Biochemist: This site on the arsenical resistance operon repressor mixes charged and hydrophobic side chains across helices and a stretch of beta strand. A binder has to cover the greasy parts while finding partners for the polar groups it takes out of water. Ours is a nanobody.

Target sequence: MSYKELSTILKILSDSSRLEILDLLSCGELCACDLLEHFQFSQPTLSHHMKSLVDNELVTTRKDGNKHWYQLNHAILDDIIQNLNIINTSNQRCVCKNVKSGDC

Starting nanobody: QVQLQESGGGLVQPGGSLRLSCAASGFAFFLSKMSWVRQAPGEGREWVSFISEYDREIYYADSVKGRFTIARDNVKNTLYLLMDSLKSDDTAVYYCAKRITYTDEQPEYYWGQGTQVTVSS

This is the structural model for those sequences.
Amino acid sequence: MSYKELSTILKILSDSSRLEILDLLSCGELCACDLLEHFQFSQPTLSHHMKSLVDNELVTTRKDGNKHWYQLNHAILDDIIQNLNIINTSNQRCVCKNVKSGDC
Amino acid sequence: QVQLQESGGGLVQPGGSLRLSCAASGFAFFLSKMSWVRQAPGEGREWVSFISEYDREIYYADSVKGRFTIARDNVKNTLYLLMDSLKSDDTAVYYCAKRITYTDEQPEYYWGQGTQVTVSS
């Protein structure tokens, strides 16, 4: 994942409600009614967040009868964490090893 | 607000080449499973080619294998279909498709408006 690509997905995650939704999904699938139990916002507001998360592959959905179930996309989240960890591990693949001269 | 817009269709002679483009916006394009699908007059939609997240997997229908190439430019958020050795049987409206739903029963897609490809002798 390039830094441009990582930045794109992190912008989607830069919402406190969306981060909390992902946390709620971390233990298993939930439906819209389960998610609404935890938030003070309306069903249209939840639908907006879920659409953004699903369209950007952070959450997957399945239909079972009349219910939509939402599931955290652990593979994509793990990939984001891996790419962030490169920054945190300066001794490996960090671009800082190539910085030589600057007039600071 | 997923948006898909195809372009690059037209009239071409048999044996000719054409490049289709699909401009994509409103989603993390590099993570998306994308397809080209075509529909000939009076027929159902026929899957043509597929590309997975990070371009890890690429597949083609047997009818186009070796002649068509799917490609993705993640900087421009554009999906391509490079078509070589075109035949009259390739005449169709070509659609760009983004997979929406993870379900065992029926996949759902966002569709573009399509671009017409006509191969005539």

How do they meet?

Structural biologist: All structures and binding changes here are computed, and none is confirmed by measurement. Numbering runs sequentially along each chain, with no antibody scheme.

In the nanobody's CDR1, Ala28 contacts target Asn56, Phe30 rests on target Met1 and Glu5, and Leu31 lies against target Ile9, Glu57 and Ile76. Tyr54 in CDR2 hydrogen-bonds to target Asp79. In CDR3, Lys98 pairs with target Glu57, Thr101 and Tyr102 meet the target's strand, and Tyr110 joins framework Val2 against target Asp55. This design is the current lead until a candidate improves on it.

Biochemist: Does F27H+I100L+Y110Q bring about stronger binding than the starting design shows?

Structural biologist: No, predicted binding weakens. Phe27 and Ile100 only graze the target, whereas Tyr110 hydrogen-bonds to target Lys51 and Asp55. Losing the tyrosine is a plausible cause, but the candidate has no reliable pose and the mutations cannot be separated.

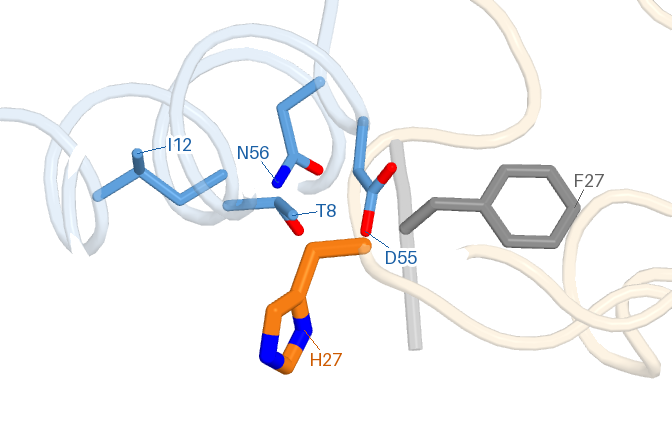
F27H is shown with the old side chain gray, the new one orange, and target Thr8, Ile12, Asp55 and Asn56 blue. Only one of the repeated predictions is pictured each time, with dashes for its possible hydrogen bonds; the text counts only contacts that most of the models share.

Biochemist: I'm curious whether L31M leaves the target bound more firmly.

Structural biologist: No, less firmly in the prediction, and without a dependable pose. Branched leucine may fit the patch at target Ile9 and Ile76 better than flexible methionine does.

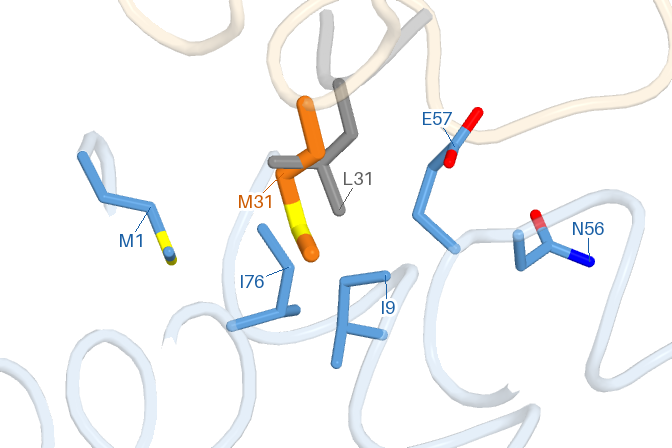
L31M is shown with target Met1, Ile9, Glu57 and Ile76.

Biochemist: How's binding affected by F27N+F30N+Y102Q?

Structural biologist: Negatively, as modelled. Three rings become amides, including Phe30 against target Met1 and Tyr102 against target Thr60. Lost hydrophobic cover may matter, though the new contacts are uncertain.

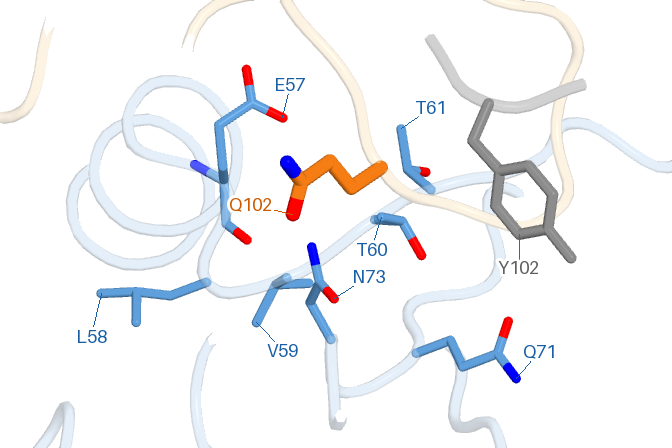
Y102Q is overlaid on the earlier pose, near target Val59, Thr60 and Thr61.

Biochemist: Does Y102S bring about stronger binding?

Structural biologist: Yes, stronger binding is predicted, and this becomes the current lead. Tyr102 leans on target Thr60 and pairs its backbone with target Thr61. Serine simply rests against Thr61, while binder Thr103 takes over the backbone pairing and binder Asp104 gains a hydrogen bond to the backbone of target Lys63. The smaller residue seems to let CDR3 settle along the strand.

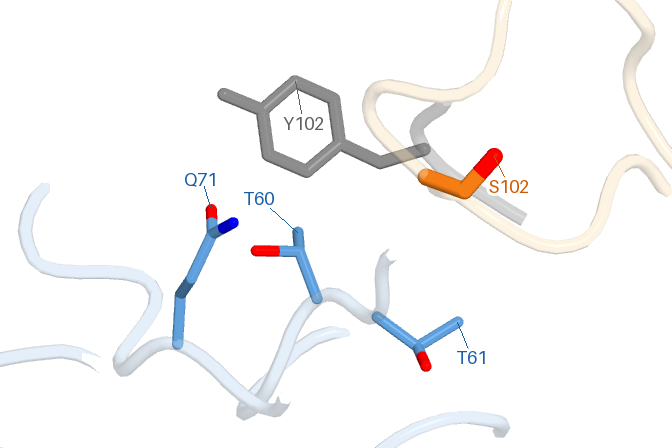
Y102S is shown with target Thr60, Thr61 and Gln71.

Biochemist: Does S32A leave the target held more firmly than the current lead does?

Structural biologist: Yes, more firmly by prediction, so it is carried forward. Either side chain at this CDR1 position only brushes target Glu57. Binder Ala28 and Leu31 even lose packing against target Asn56 and Ile9, respectively, so the contacts don't explain the gain.

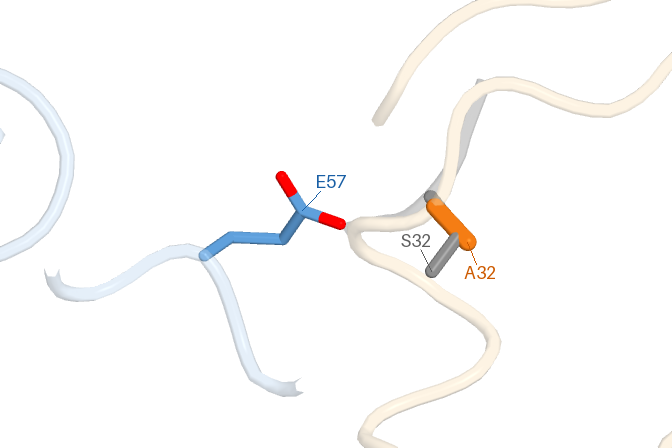
S32A is shown beside target Glu57.

Biochemist: How's binding affected by T101A+E105P+Q106I?

Structural biologist: Positively, in the model, and all three join the current lead. Ala101 gives up threonine's hydrogen bond to target Glu57 but keeps its packing on target Thr60 and backbone pairing with Thr61. Binder positions 105 and 106 make no lasting contact before or after. Elsewhere, Leu31 regains target Ile9 and Tyr54 reaches target Met1. Proline might stiffen CDR3, but no single mutation can take the credit.

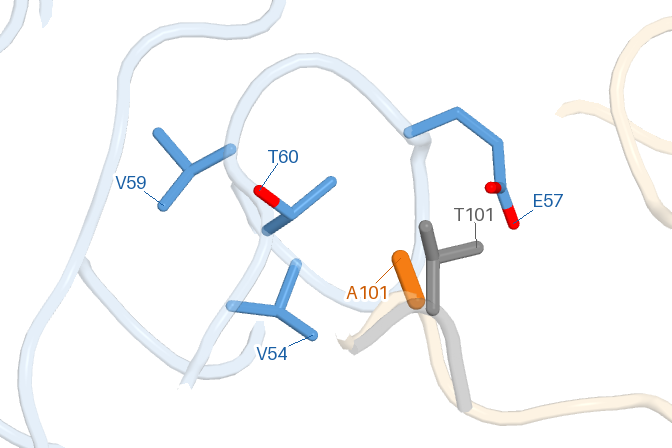
T101A is shown with target Val54, Glu57, Val59 and Thr60.

Biochemist: Does A32K strengthen binding?

Structural biologist: No, predicted binding weakens sharply, and no convincing pose emerges. Target Glu57 looks like an inviting partner for lysine, but there may be too little room for a long chain where alanine sits.

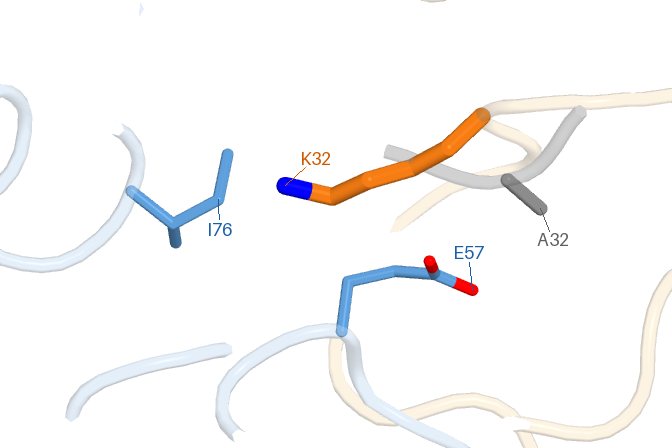
A32K is overlaid on the earlier pose, near target Glu57 and Ile76.

Biochemist: I'm curious whether A32L holds the target more firmly.

Structural biologist: No, far less firmly, as computed. Leucine only skims target Asp55 and Glu57, and binder Phe30 gains contact with target Ile9, so the contacts offer no clear cause. With both lysine and leucine faring badly, I infer that this position needs to be small.

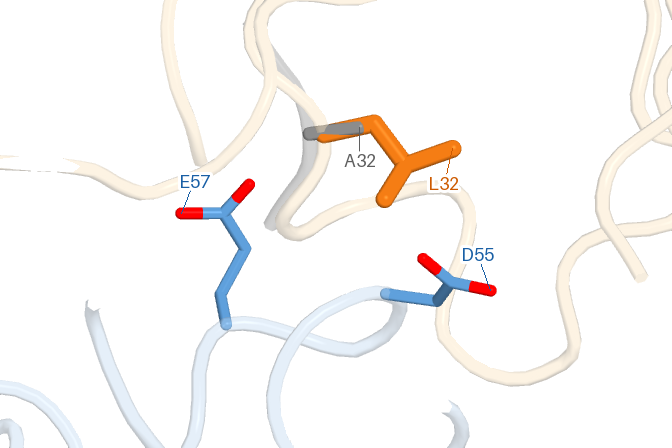
A32L is shown with target Asp55 and Glu57.

Biochemist: How's binding affected by F27S+L31W+Y110D?

Structural biologist: Very negatively in the prediction, with no trustworthy pose. Tryptophan may crowd the patch that Leu31 occupies, and aspartate would replace Tyr110's hydrogen bonds with a like charge near target Asp55. The share of each mutation is unknown.

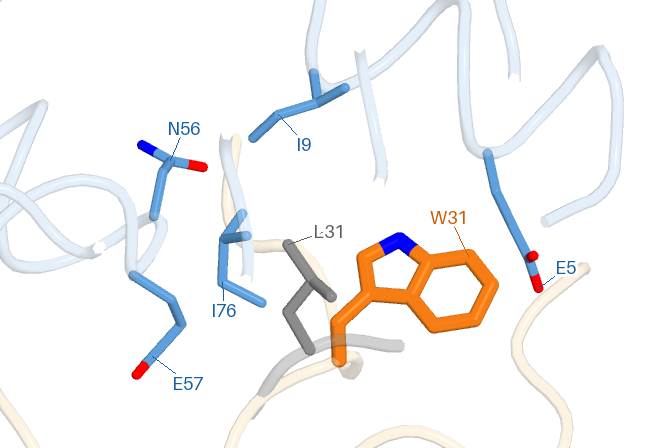
L31W is overlaid on the earlier pose, near target Ile9, Glu57 and Ile76.

Biochemist: Does A101M bring about stronger binding?

Structural biologist: No, modelled binding weakens. Methionine keeps alanine's contacts with target Thr60 and Thr61 and adds packing against target Glu57. Perhaps covering that carboxylate with a nonpolar chain costs more than the added contact returns.

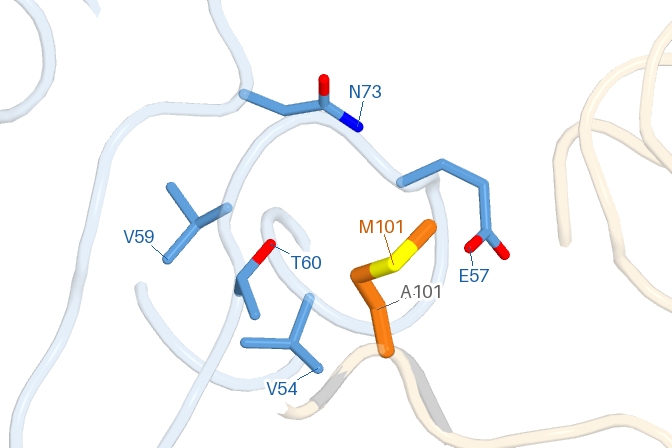
A101M is shown with target Glu57, Val59, Thr60 and Asn73.

Biochemist: Is the target bound more firmly with T103D?

Structural biologist: No, less firmly, by prediction. Both residues pair with the backbone of target Thr61, so the contacts leave this unexplained. Threonine generally suits an extended strand better than aspartate does, which could matter here.

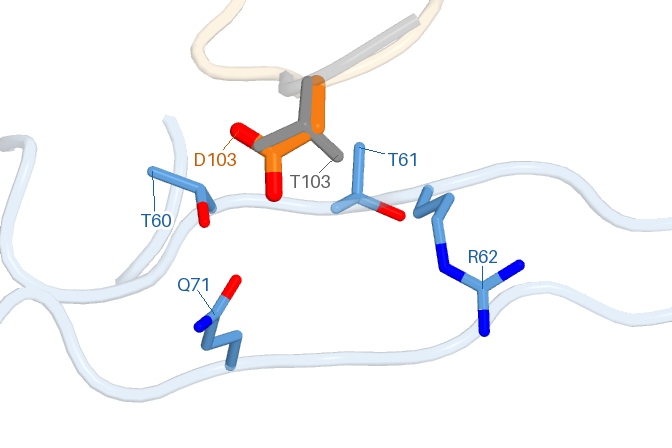
T103D is shown with target Thr60, Thr61, Arg62 and Gln71.

Biochemist: How's binding affected by Y110R?

Structural biologist: Negatively, as computed. Tyrosine hydrogen-bonds to both Lys51 and Asp55 on the target helix. Arginine forms a salt bridge with Asp55 but brings positive charge close to Lys51. Binder Lys98 gains packing on that aspartate, while binder Tyr54 loses target Met1. A neutral hydroxyl probably serves these oppositely charged neighbours better.

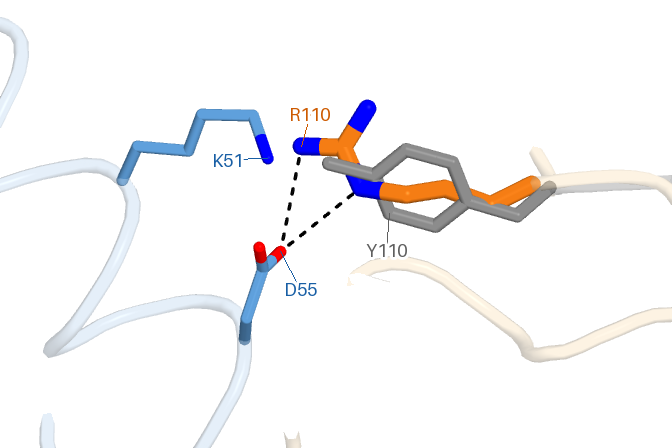
Y110R is shown with target Lys51 and Asp55.

Biochemist: Does D104N give stronger binding?

Structural biologist: No, predicted binding roughly matches the current lead, which stays. Asparagine preserves the packing on target Arg62 and Lys63 and the hydrogen bond to the Lys63 backbone, although binder Glu108 loses its salt bridge to that lysine. The charge at binder position 104 appears dispensable.

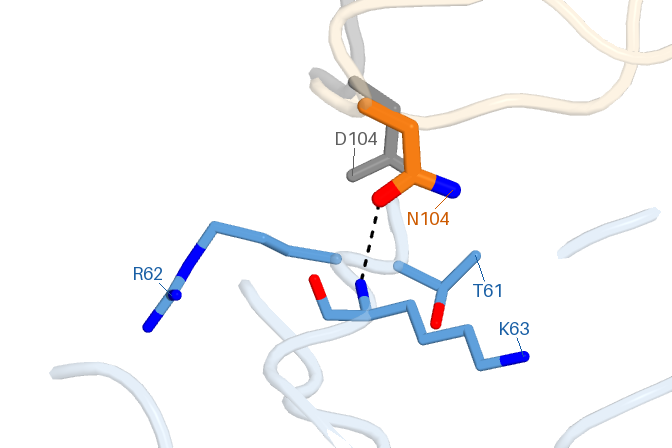
D104N is shown with target Thr61, Arg62 and Lys63.

Biochemist: I wonder whether F30V leaves the target bound more firmly.

Structural biologist: No, less firmly in the model. Phenylalanine spans target Met1 and Glu5, while valine reaches only Glu5. Hydrophobic character without the ring's reach seems insufficient.

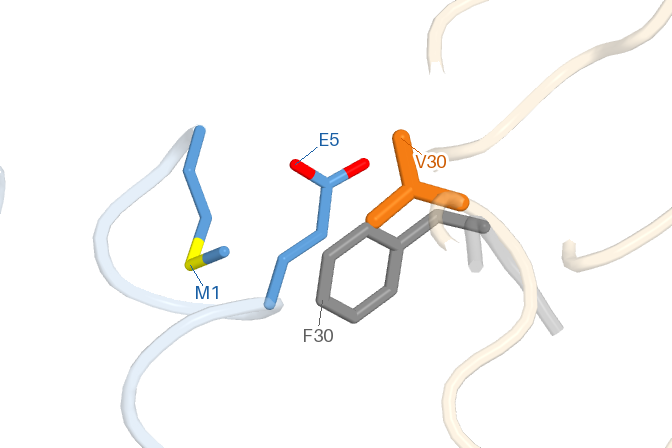
F30V is shown with target Met1 and Glu5.

Biochemist: How's binding affected by F30H?

Structural biologist: Very negatively, by prediction, and the nanobody cannot be placed reliably. Histidine keeps a ring, but a smaller and more polar one, presumably a poor partner for target Met1.

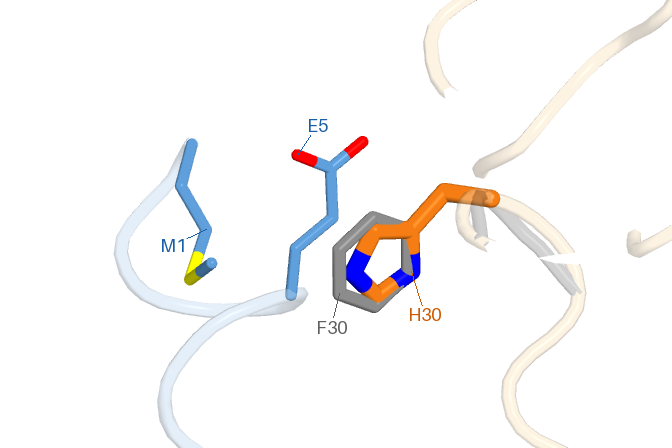
F30H is overlaid on the earlier pose, near target Met1 and Glu5.

Biochemist: Does L31F+Y54F+S102T bring about stronger binding?

Structural biologist: No, computed binding weakens greatly. Phe31 keeps leucine's contacts and adds target Met1 and Ile80, while binder Phe30 trades target Met1 for Thr8. Phe54 still touches Met1 but lacks the hydroxyl that bonds to target Asp79. Thr102 adds a hydrogen bond to the backbone of target Thr61. The lost bond or the rearranged CDR1 packing may outweigh the additions, but neither is tested alone.

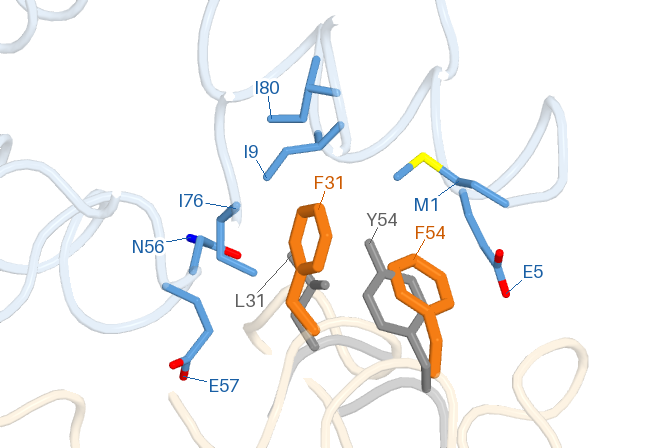
L31F+Y54F is shown with target Met1, Ile9, Ile76 and Ile80.

Biochemist: Does A28I+F30G+A101I leave the target held more firmly?

Structural biologist: No, much less firmly in the prediction, which settles on no clear pose. Glycine removes the ring covering target Met1 and Glu5, and the isoleucines add bulk where alanines sit against target Asn56 and Thr60. Any of these could contribute.

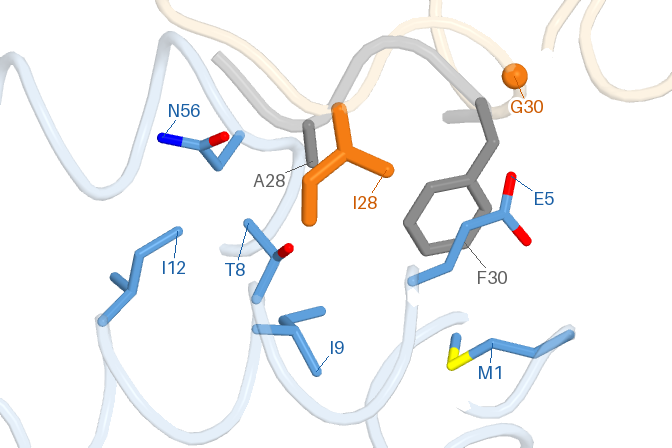
A28I+F30G is shown with target Met1, Glu5, Ile9 and Asn56.

Biochemist: How's binding affected by E108W?

Structural biologist: Negatively, as modelled. Glu108 in CDR3 forms a salt bridge with target Lys63, whereas tryptophan finds no stable partner. Binder Leu31 also slips off target Ile9. The charge pair probably helps, though D104N loses it at little apparent cost, so it may not be the whole explanation.

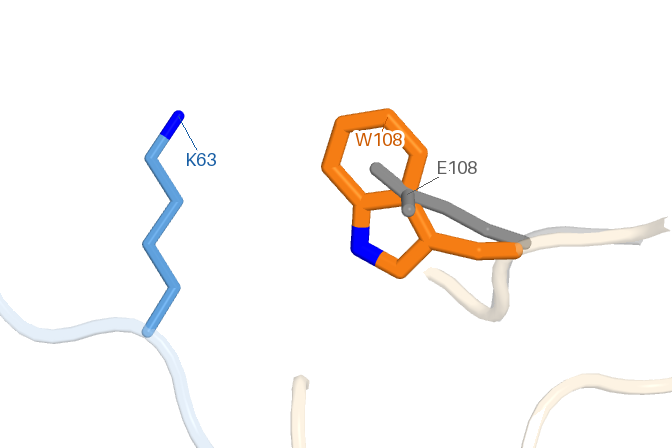
E108W is shown beside target Lys63.

Biochemist: Does L31K+K98R+A101E bring about stronger binding?

Structural biologist: No, predicted binding falls steeply, and the pose is unresolved. Lys31 would put a charge against target Ile9 and Ile76, and Glu101 an acid near target Glu57. Arginine keeps Lys98's charge but may not reproduce its salt bridge to Glu57 or its hydrogen bond to the backbone of target Asp55. These possibilities cannot be told apart.

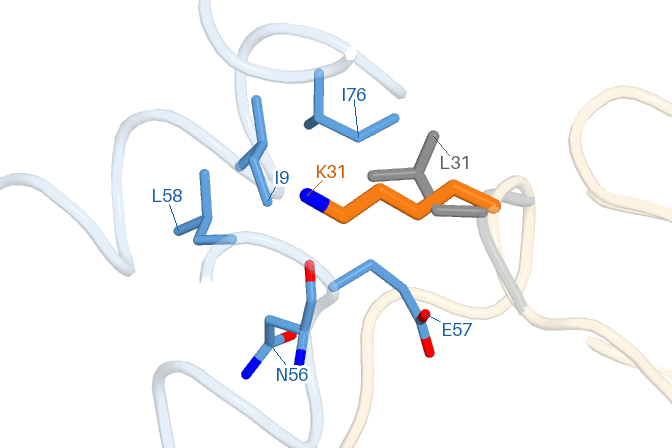
L31K is overlaid on the earlier pose, near target Ile9, Glu57 and Ile76.

Biochemist: Which candidate ranks highest overall?

Structural biologist: The one carrying S32A+T101A+Y102S+E105P+Q106I. Its predicted binding is far better than the starting design's, and its interface is modelled with confidence.

Its sequence: QVQLQESGGGLVQPGGSLRLSCAASGFAFFLAKMSWVRQAPGEGREWVSFISEYDREIYYADSVKGRFTIARDNVKNTLYLLMDSLKSDDTAVYYCAKRIASTDPIPEYYWGQGTQVTVSS

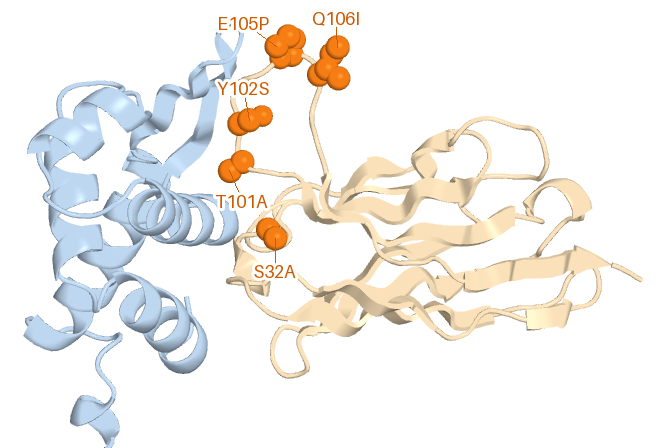
The whole complex shows the target in pale blue and the nanobody in pale orange, with side chains that differ from the start as orange spheres.

Biochemist: What does this target want from a binder?

Structural biologist: The predictions favor a large nonpolar ring at binder position 30, over target Met1 and Glu5, and leucine at 31, against target Ile9 and Ile76. Around these, they favor keeping matched polar partners: Tyr54 for target Asp79, Lys98 for target Glu57, Tyr110 for target Lys51 and Asp55, and probably Glu108 for target Lys63. The case for Tyr54 and Lys98 rests only on contacts and combined mutations.

Along target Thr60 to Lys63, they favor a CDR3 that lies close and bonds to the backbone, with small residues at 101 and 102, threonine at 103, and aspartate or asparagine at 104.

They argue against bulk at binder positions 32 and 101, a shorter or more polar side chain at 30, and a charge at 110. Extra contacts alone do not ensure better predicted binding, and here a smaller side chain sometimes serves better than one that touches more of the target.